Reshaping a nanobody against a PadR domain

The target was the transcription regulator PadR N-terminal domain-containing protein from Planctomycetota bacterium.

Target sequence: MNLQPLVLALLEGGPLYGYLIAQRARKKAGLKWEEGTLYPLLHKMERGGLVRSEWREAPGERRRKYYALTRSGHAALAGARTDWREQVKAVSRILLGGRHADAR

Starting nanobody, numbered sequentially along the chain: QVQLQESGGGSVQAGGSLRLSCVASGSISRIRATDWYRQAPGKQRELVAGIDSDGRKMYGDFVKGRFTISRDNAKNTVYLQMDSLKPEDTAVYYCAAIVLGRFYLLNDYWGHGTQVTVSS

Here is the predicted structure of the unmutated complex.
């Protein structure tokens, strides 16, 4: 299961640190992402140029590593959405419309 | 889509040096990072060194200081210079690449590996 598109989508609205990425995945879709899964993926995505990270510190707050989409990350998200729409369309033609009613 | 070929392995005595080469071919403009891993018999594969498209380098905790990763873009080759070799460096060394694939998602490609043997 490729989680890259989901991480990209969660970052579309702006930079987030890893805990918030995981929290939003759970809140939006009930997905439970362990640190041992999410952080290696974020590292790979940064090395691949889809995200970049920056340490940020608010006054009185712990230092946290924020991740943001790069230009390539935005392109990857757009491509992933296109691919998903085509898959859903193709599968739905067979799974939901397989009676041949619209092919006649 | 990307092929990786390692070379430069062989046998050396402890304290010696080797330089490994990883030559990339195919869709090389899509490579985002190139890494060296190693695997000794009975052990898990572990990161040795990596270099990304911006030239940033990283090293595994066990080999930092003795090995140097570098890249020659004209030859599509990533090198691992291994100095002060020890018997515990004996392993098969693999080149791996993080490649921007179809739909702009990242895929991993692996070479076949090259044997490094360090005798005491």
């Amino acid at each position: 299961m490729n989680l890259q598109p989901l991480v990209l989508a969660l970052l579309e609205g702006g930079p987030l640190y890893g805990y918030l990425i995981a929290q939003r995945a759970r809140k939006k879709a009930g997905l439970k992402w362990e640190e041992g899964t999410l952080y290696p993926l974020l590292h790979k995505m940064e090395r691949g140029g889809l995200v970049r990270s920056e340490w940020r510190e608010a006054p009185g707050e712990r230092r946290r590593k924020y991740y943001a989409l790069t230009r390539s990350g935005h392109a990857a998200l757009a491509g992933a959405r296109t691919d998903w729409r085509e898959q859903v369309k193709a599968v739905s033609r067979i799974l939901l419309g397989g009676r041949h009613a619209d092919a006649r | 889509q990307v092929q990786l070929q390692e070379s430069g392995g062989g046998s050396v005595q402890a304290g010696g040096s080797l330089r490994l080469s990883c030559v990339a071919s195919g869709s090389i403009s899509r490579i985002r990072a190139t890494d060296w891993y190693r695997q000794a018999p009975g052990k898990q594969r572990e990161l040795v060194a990596g270099i990304d498209s911006d030239g940033r380098k990283m090293y595994g905790d066990f080999v930092k200081g003795r090995f140097t990763i570098s890249r020659d873009n004209a030859k599509n080759t990533v090198y691992l210079q291994m100095d002060s070799l020890k018997p515990e460096d004996t392993a098969v060394y693999y080149c791996a690449a993080i490649v921007l694939g179809r739909f702009y998602l990242l895929n991993d490609y692996w070479g076949h590996g090259t044997q490094v043997t360090v005798s005491s």

All structures and binding outcomes here were computed from predicted complexes, and none was measured.

The first variant carried D52V in the nanobody's CDR2, where Asp52 only grazed the target's Arg47. Predicted affinity was essentially unchanged. Valine did rest against Arg47, but trading a charge for that nonpolar contact brought no clear gain, and the starting design was kept.

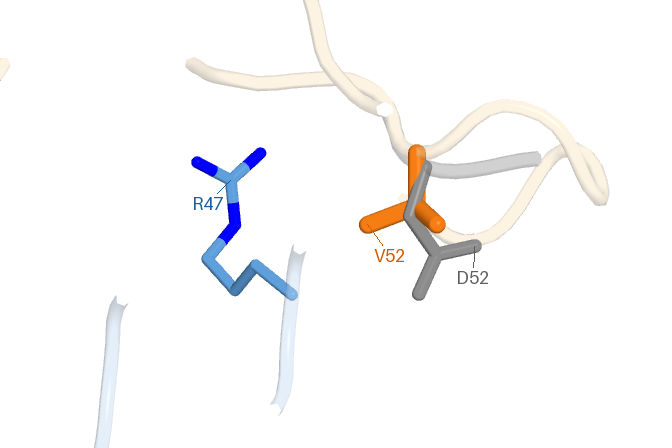
D52V beside the target's Arg47, with the old side chain in gray, the new one in orange and target residues in blue. Here and below, any dashes link polar atoms that lie close in one sampled model; the discussion ignores those that don't recur across predictions.

G50Y replaced another CDR2 residue at the fringe of the target's Arg47. The variant was a poorer predicted binder. It could not be placed reliably on the target, perhaps because a tyrosine ring needs room that glycine does not.

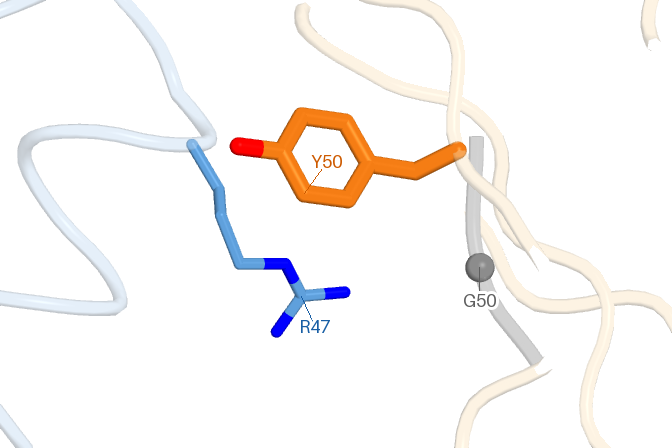
G50Y with the target's Arg47.

In CDR1, Arg32 lay against the target's Gly48. With R32H, predicted affinity fell sharply. The model found no convincing binding arrangement, hinting that a short ring could not stand in for arginine's long, positively charged side chain.

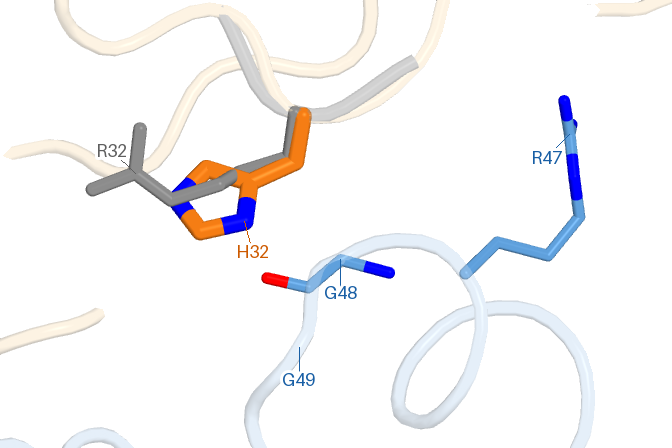
R32H, laid onto the earlier design's pose, with the target's Arg47, Gly48 and Gly49.

M58Q changed a CDR2 methionine that leaned on the target's His43 and Arg47. It was predicted to strengthen binding. Glutamine kept the Arg47 contact and formed a hydrogen bond to His43, so an amide of similar length probably suited this polar patch better. The variant became the best design so far.

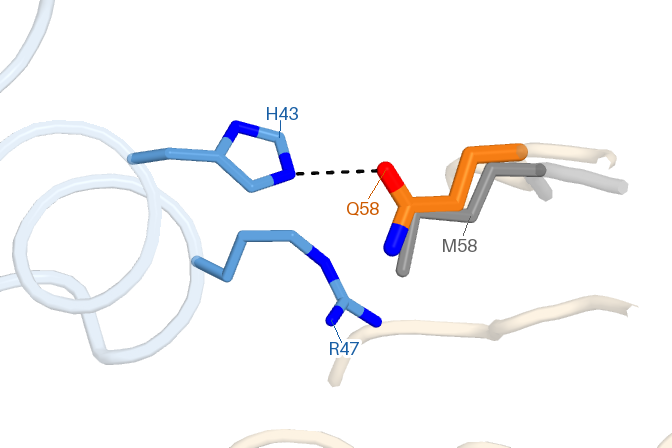
M58Q with the target's His43 and Arg47.

F103G removed a CDR3 ring that now rested on the target's Asp83. Predicted affinity rose. Glycine only brushed the target's Ala76, so the gain may have come from taking a greasy group away from a carboxylate, or from freeing the loop. The best design so far became M58Q/F103G.

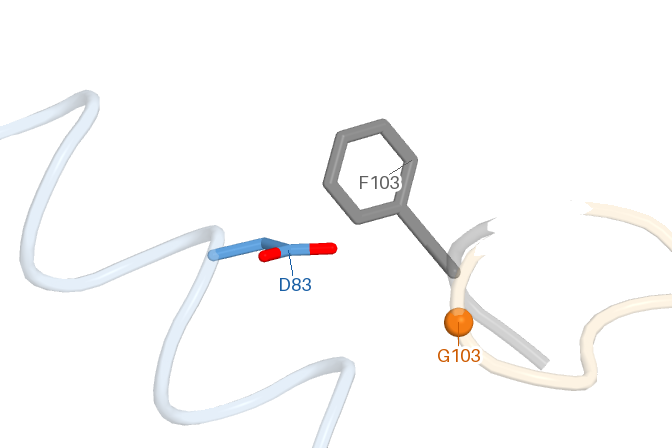
F103G with the target's Asp83.

Thr34, in CDR1, had only glancing contact with the target's Arg47. T34L made a much poorer predicted binder. Leucine's contact was just as faint, so the interface did not explain the drop; the larger side chain may have disturbed the nanobody's own packing.

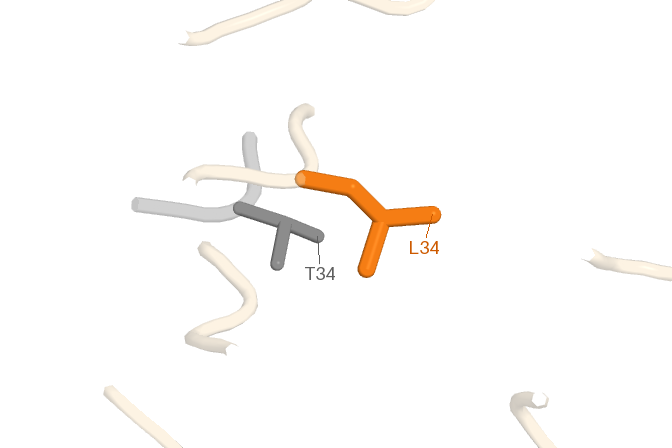
T34L, with no target residue close enough to be drawn.

D108G altered the CDR3 aspartate that formed a salt bridge with the target's Lys44. The replacement was predicted to weaken binding. Glycine made no lasting contact, and the binder's Gln58 lost its hydrogen bond. New backbone hydrogen bonds, from the binder's Tyr104 and Leu106 to the target's Gln4 and Lys44 respectively, apparently could not make up for the missing charge pair.

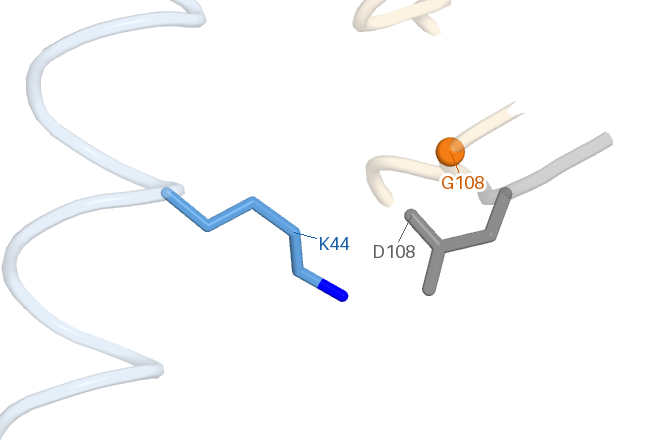
D108G with the target's Lys44.

Leu106, also in CDR3, nestled against the target's Lys44, Gly48 and Leu50, while its backbone hydrogen-bonded to Gln4. Predicted affinity fell with L106V. Valine held no stable contact and the nanobody shifted: its Leu105 took over the bond to Gln4 but left Pro5, and its Gln58 let go of His43. The shorter side chain probably could not reach the surface that leucine covered.

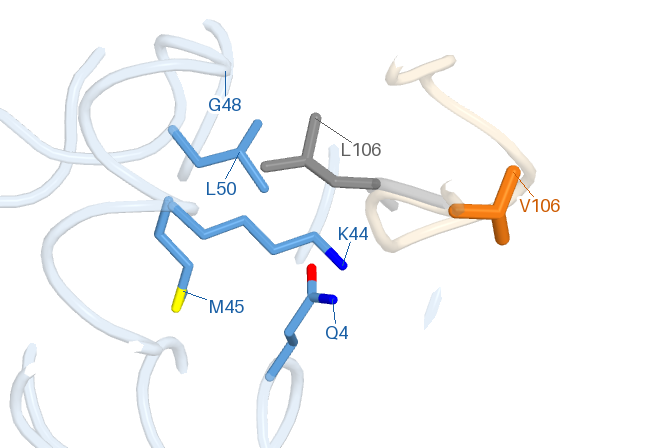
L106V with the target's Gln4, Lys44, Met45, Gly48 and Leu50.

D35R reversed the charge of a CDR1 residue that formed a salt bridge with the target's Arg47. The variant was a far poorer predicted binder. Its position on the target became uncertain, as might be expected when an attractive pair gives way to two arginines facing each other.

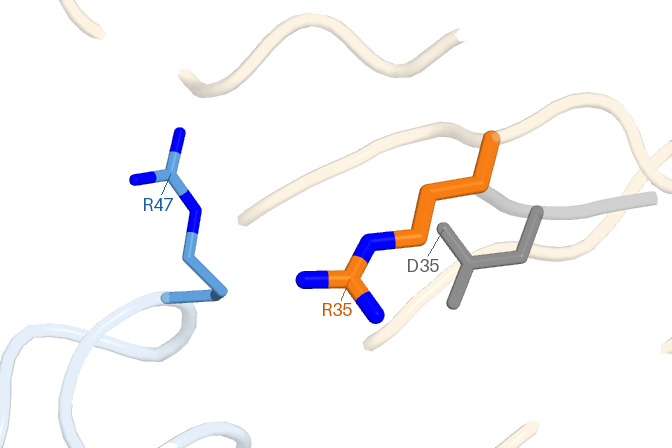
D35R with the target's Arg47.

G103V returned a side chain to the CDR3 position where glycine skimmed the target's Ala76. Predicted affinity fell. Valine made only marginal contact with the target's Ala76, Ala80 and Asp83, although the binder's Leu106 gained contact with Met45. Since glycine had also beaten phenylalanine, this position seemed to favor flexibility or free space over nonpolar bulk.

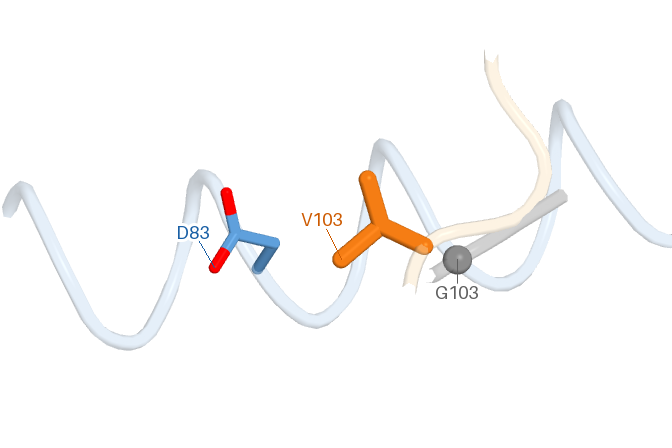
G103V with the target's Asp83.

G50D put an acid in place of the CDR2 glycine at the edge of the target's Arg47. It was predicted to weaken binding greatly. Aspartate did settle against Arg47 and form a salt bridge, but the binder's Gln58 lost its hydrogen bond to His43. An attractive charge pair was not enough, possibly because fitting a side chain here disturbed its neighbors.

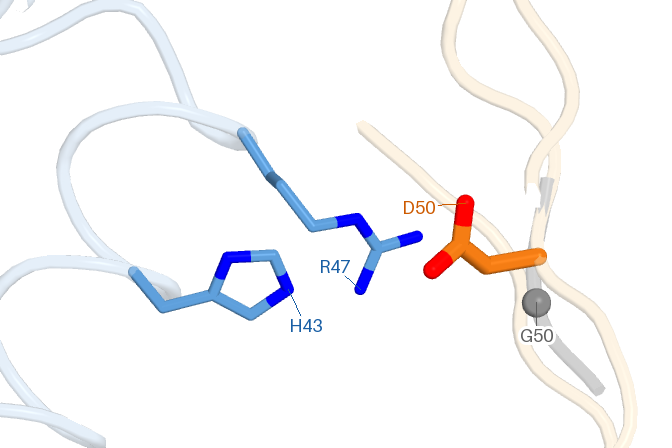
G50D with the target's His43 and Arg47.

L106M swapped the leucine lying on the target's Lys44, Gly48 and Leu50 for another hydrophobic residue. Predicted affinity dropped steeply. No dependable pose emerged, which suggested that the site needed leucine's branched shape as well as its greasiness.

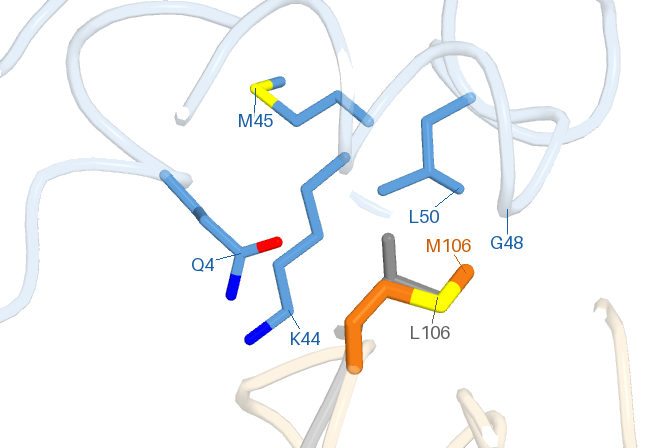
L106M with the target's Gln4, Lys44, Met45, Gly48 and Leu50.

L106G stripped the side chain from that same leucine, leaving only backbone to face the target's Lys44, Gly48 and Leu50. This was a much poorer predicted binder. The nanobody moved, and Gly106 made a backbone hydrogen bond to Lys44. The binder's Leu105 slid onto Lys44 and Gly48 and bonded to Gln4, giving up Pro5, while its Tyr104 left Ala76. One leucine apparently could not do the work of two.

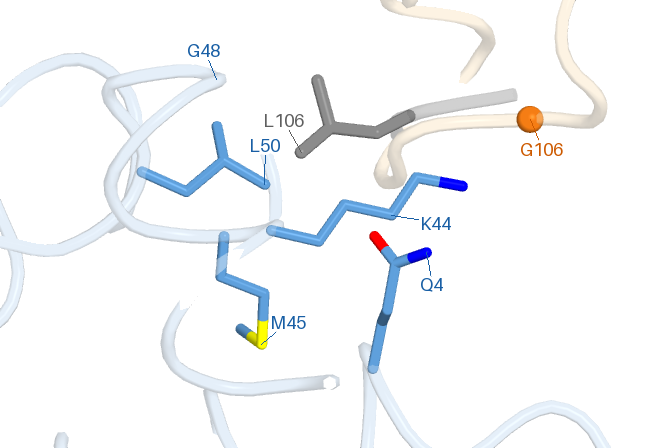
L106G with the target's Gln4, Lys44, Met45, Gly48 and Leu50.

With G50P, proline replaced the binder's glycine near the target's Arg47. Predicted affinity fell. Proline found no consistent partner on the target, and the hydrogen bond from the binder's Gln58 disappeared. Three very different replacements had now fared worse than glycine, pointing to a need for its small size or backbone freedom.

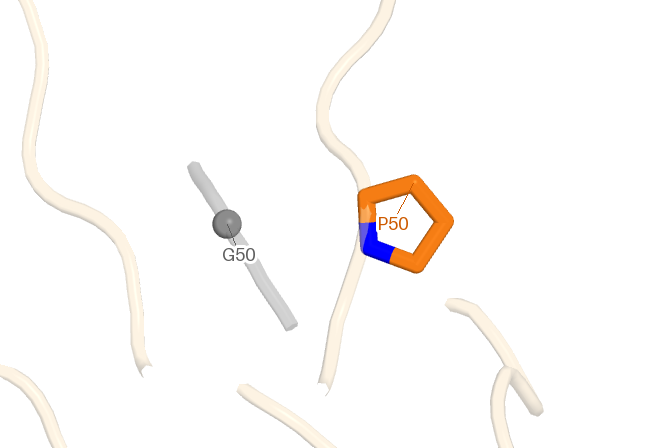
G50P, with the old binder laid onto the new pose and no target residue close enough to be drawn.

R32S shortened the CDR1 arginine that rested on the target's Gly48. The change was predicted to weaken binding substantially. Serine kept that contact and even hydrogen-bonded to the Gly48 backbone, and CDR3 gained backbone bonds to the target's Gln4 and Lys44, though the binder's Gln58 lost its bond to His43. These contacts did not readily explain so large a loss; arginine's length or charge may have mattered.

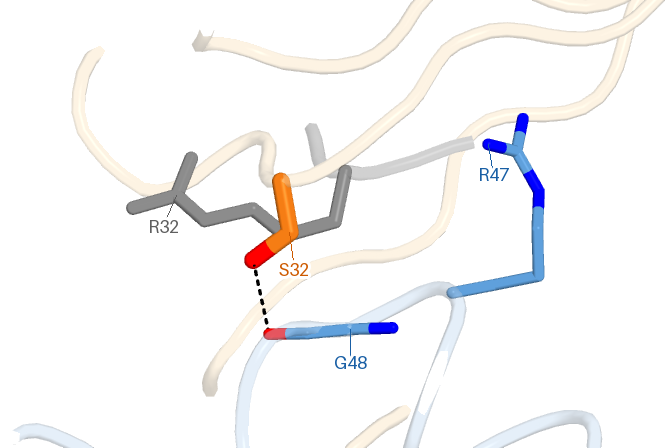
R32S with the target's Arg47 and Gly48.

R32F offered the target's Gly48 an aromatic ring in place of the same arginine. Predicted affinity fell a long way. The model could not settle on a pose, and together with histidine and serine, this suggested that neither bulk nor polarity alone could replace arginine.

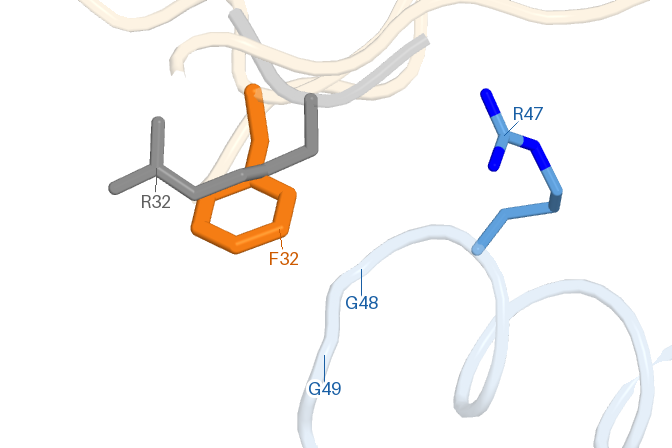
R32F with the target's Arg47, Gly48 and Gly49.

Y104G took away the CDR3 tyrosine that lay across the target's Ala75 and Ala76. The variant was a better predicted binder. Glycine only grazed the target's Leu50 and Ala76, so new contacts did not account for the gain. A more flexible loop may have let the neighboring leucines sit more comfortably. The replacement was kept.

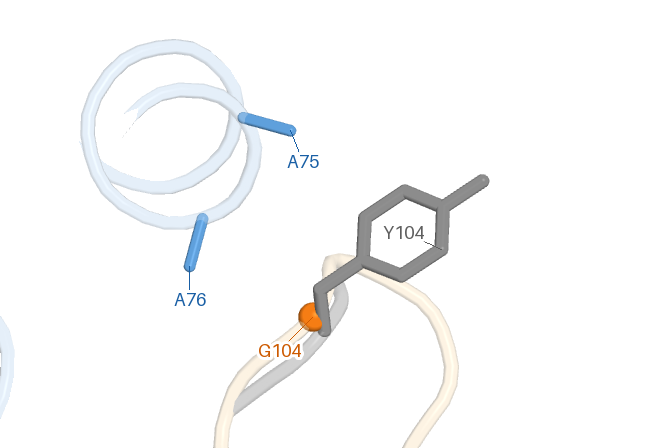
Y104G with the target's Ala75 and Ala76.

The best design overall was M58Q/F103G/Y104G, a far better predicted binder than the starting nanobody, with a confidently modelled interface.

Final sequence: QVQLQESGGGSVQAGGSLRLSCVASGSISRIRATDWYRQAPGKQRELVAGIDSDGRKQYGDFVKGRFTISRDNAKNTVYLQMDSLKPEDTAVYYCAAIVLGRGGLLNDYWGHGTQVTVSS

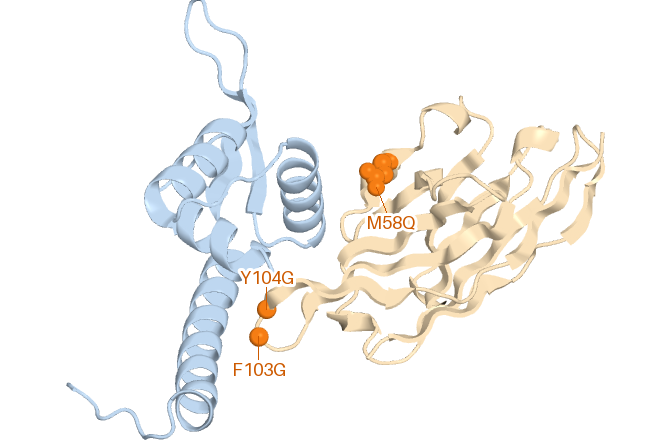
The whole final complex, with the target in pale blue, the binder in pale orange and the positions that differ from the start as orange spheres.

Against this target, the predictions favored acids opposite its two basic interface residues, with the binder's Asp35 meeting Arg47 and its Asp108 meeting Lys44. They also favored glutamine at binder position 58, to hydrogen-bond with His43, and arginine at position 32, against Gly48. The main nonpolar anchor appeared to be the binder's Leu106, covering Lys44, Gly48 and Leu50 with its backbone bonded to Gln4. The binder's Leu105, on Gln4 and Pro5, and Ile98, on Lys44, completed the interface, though neither was varied.

Elsewhere the predictions favored small residues: glycine at binder positions 50, 103 and 104, and threonine over leucine at 34, while position 52 accepted aspartate or valine. They argued against reversing or removing the paired charges, substituting even similar residues for Leu106, and putting aromatic bulk at 103 and 104. Extra contacts were no guarantee of higher predicted affinity, as a new salt bridge accompanied a large loss while two of the gains came from removing side chains.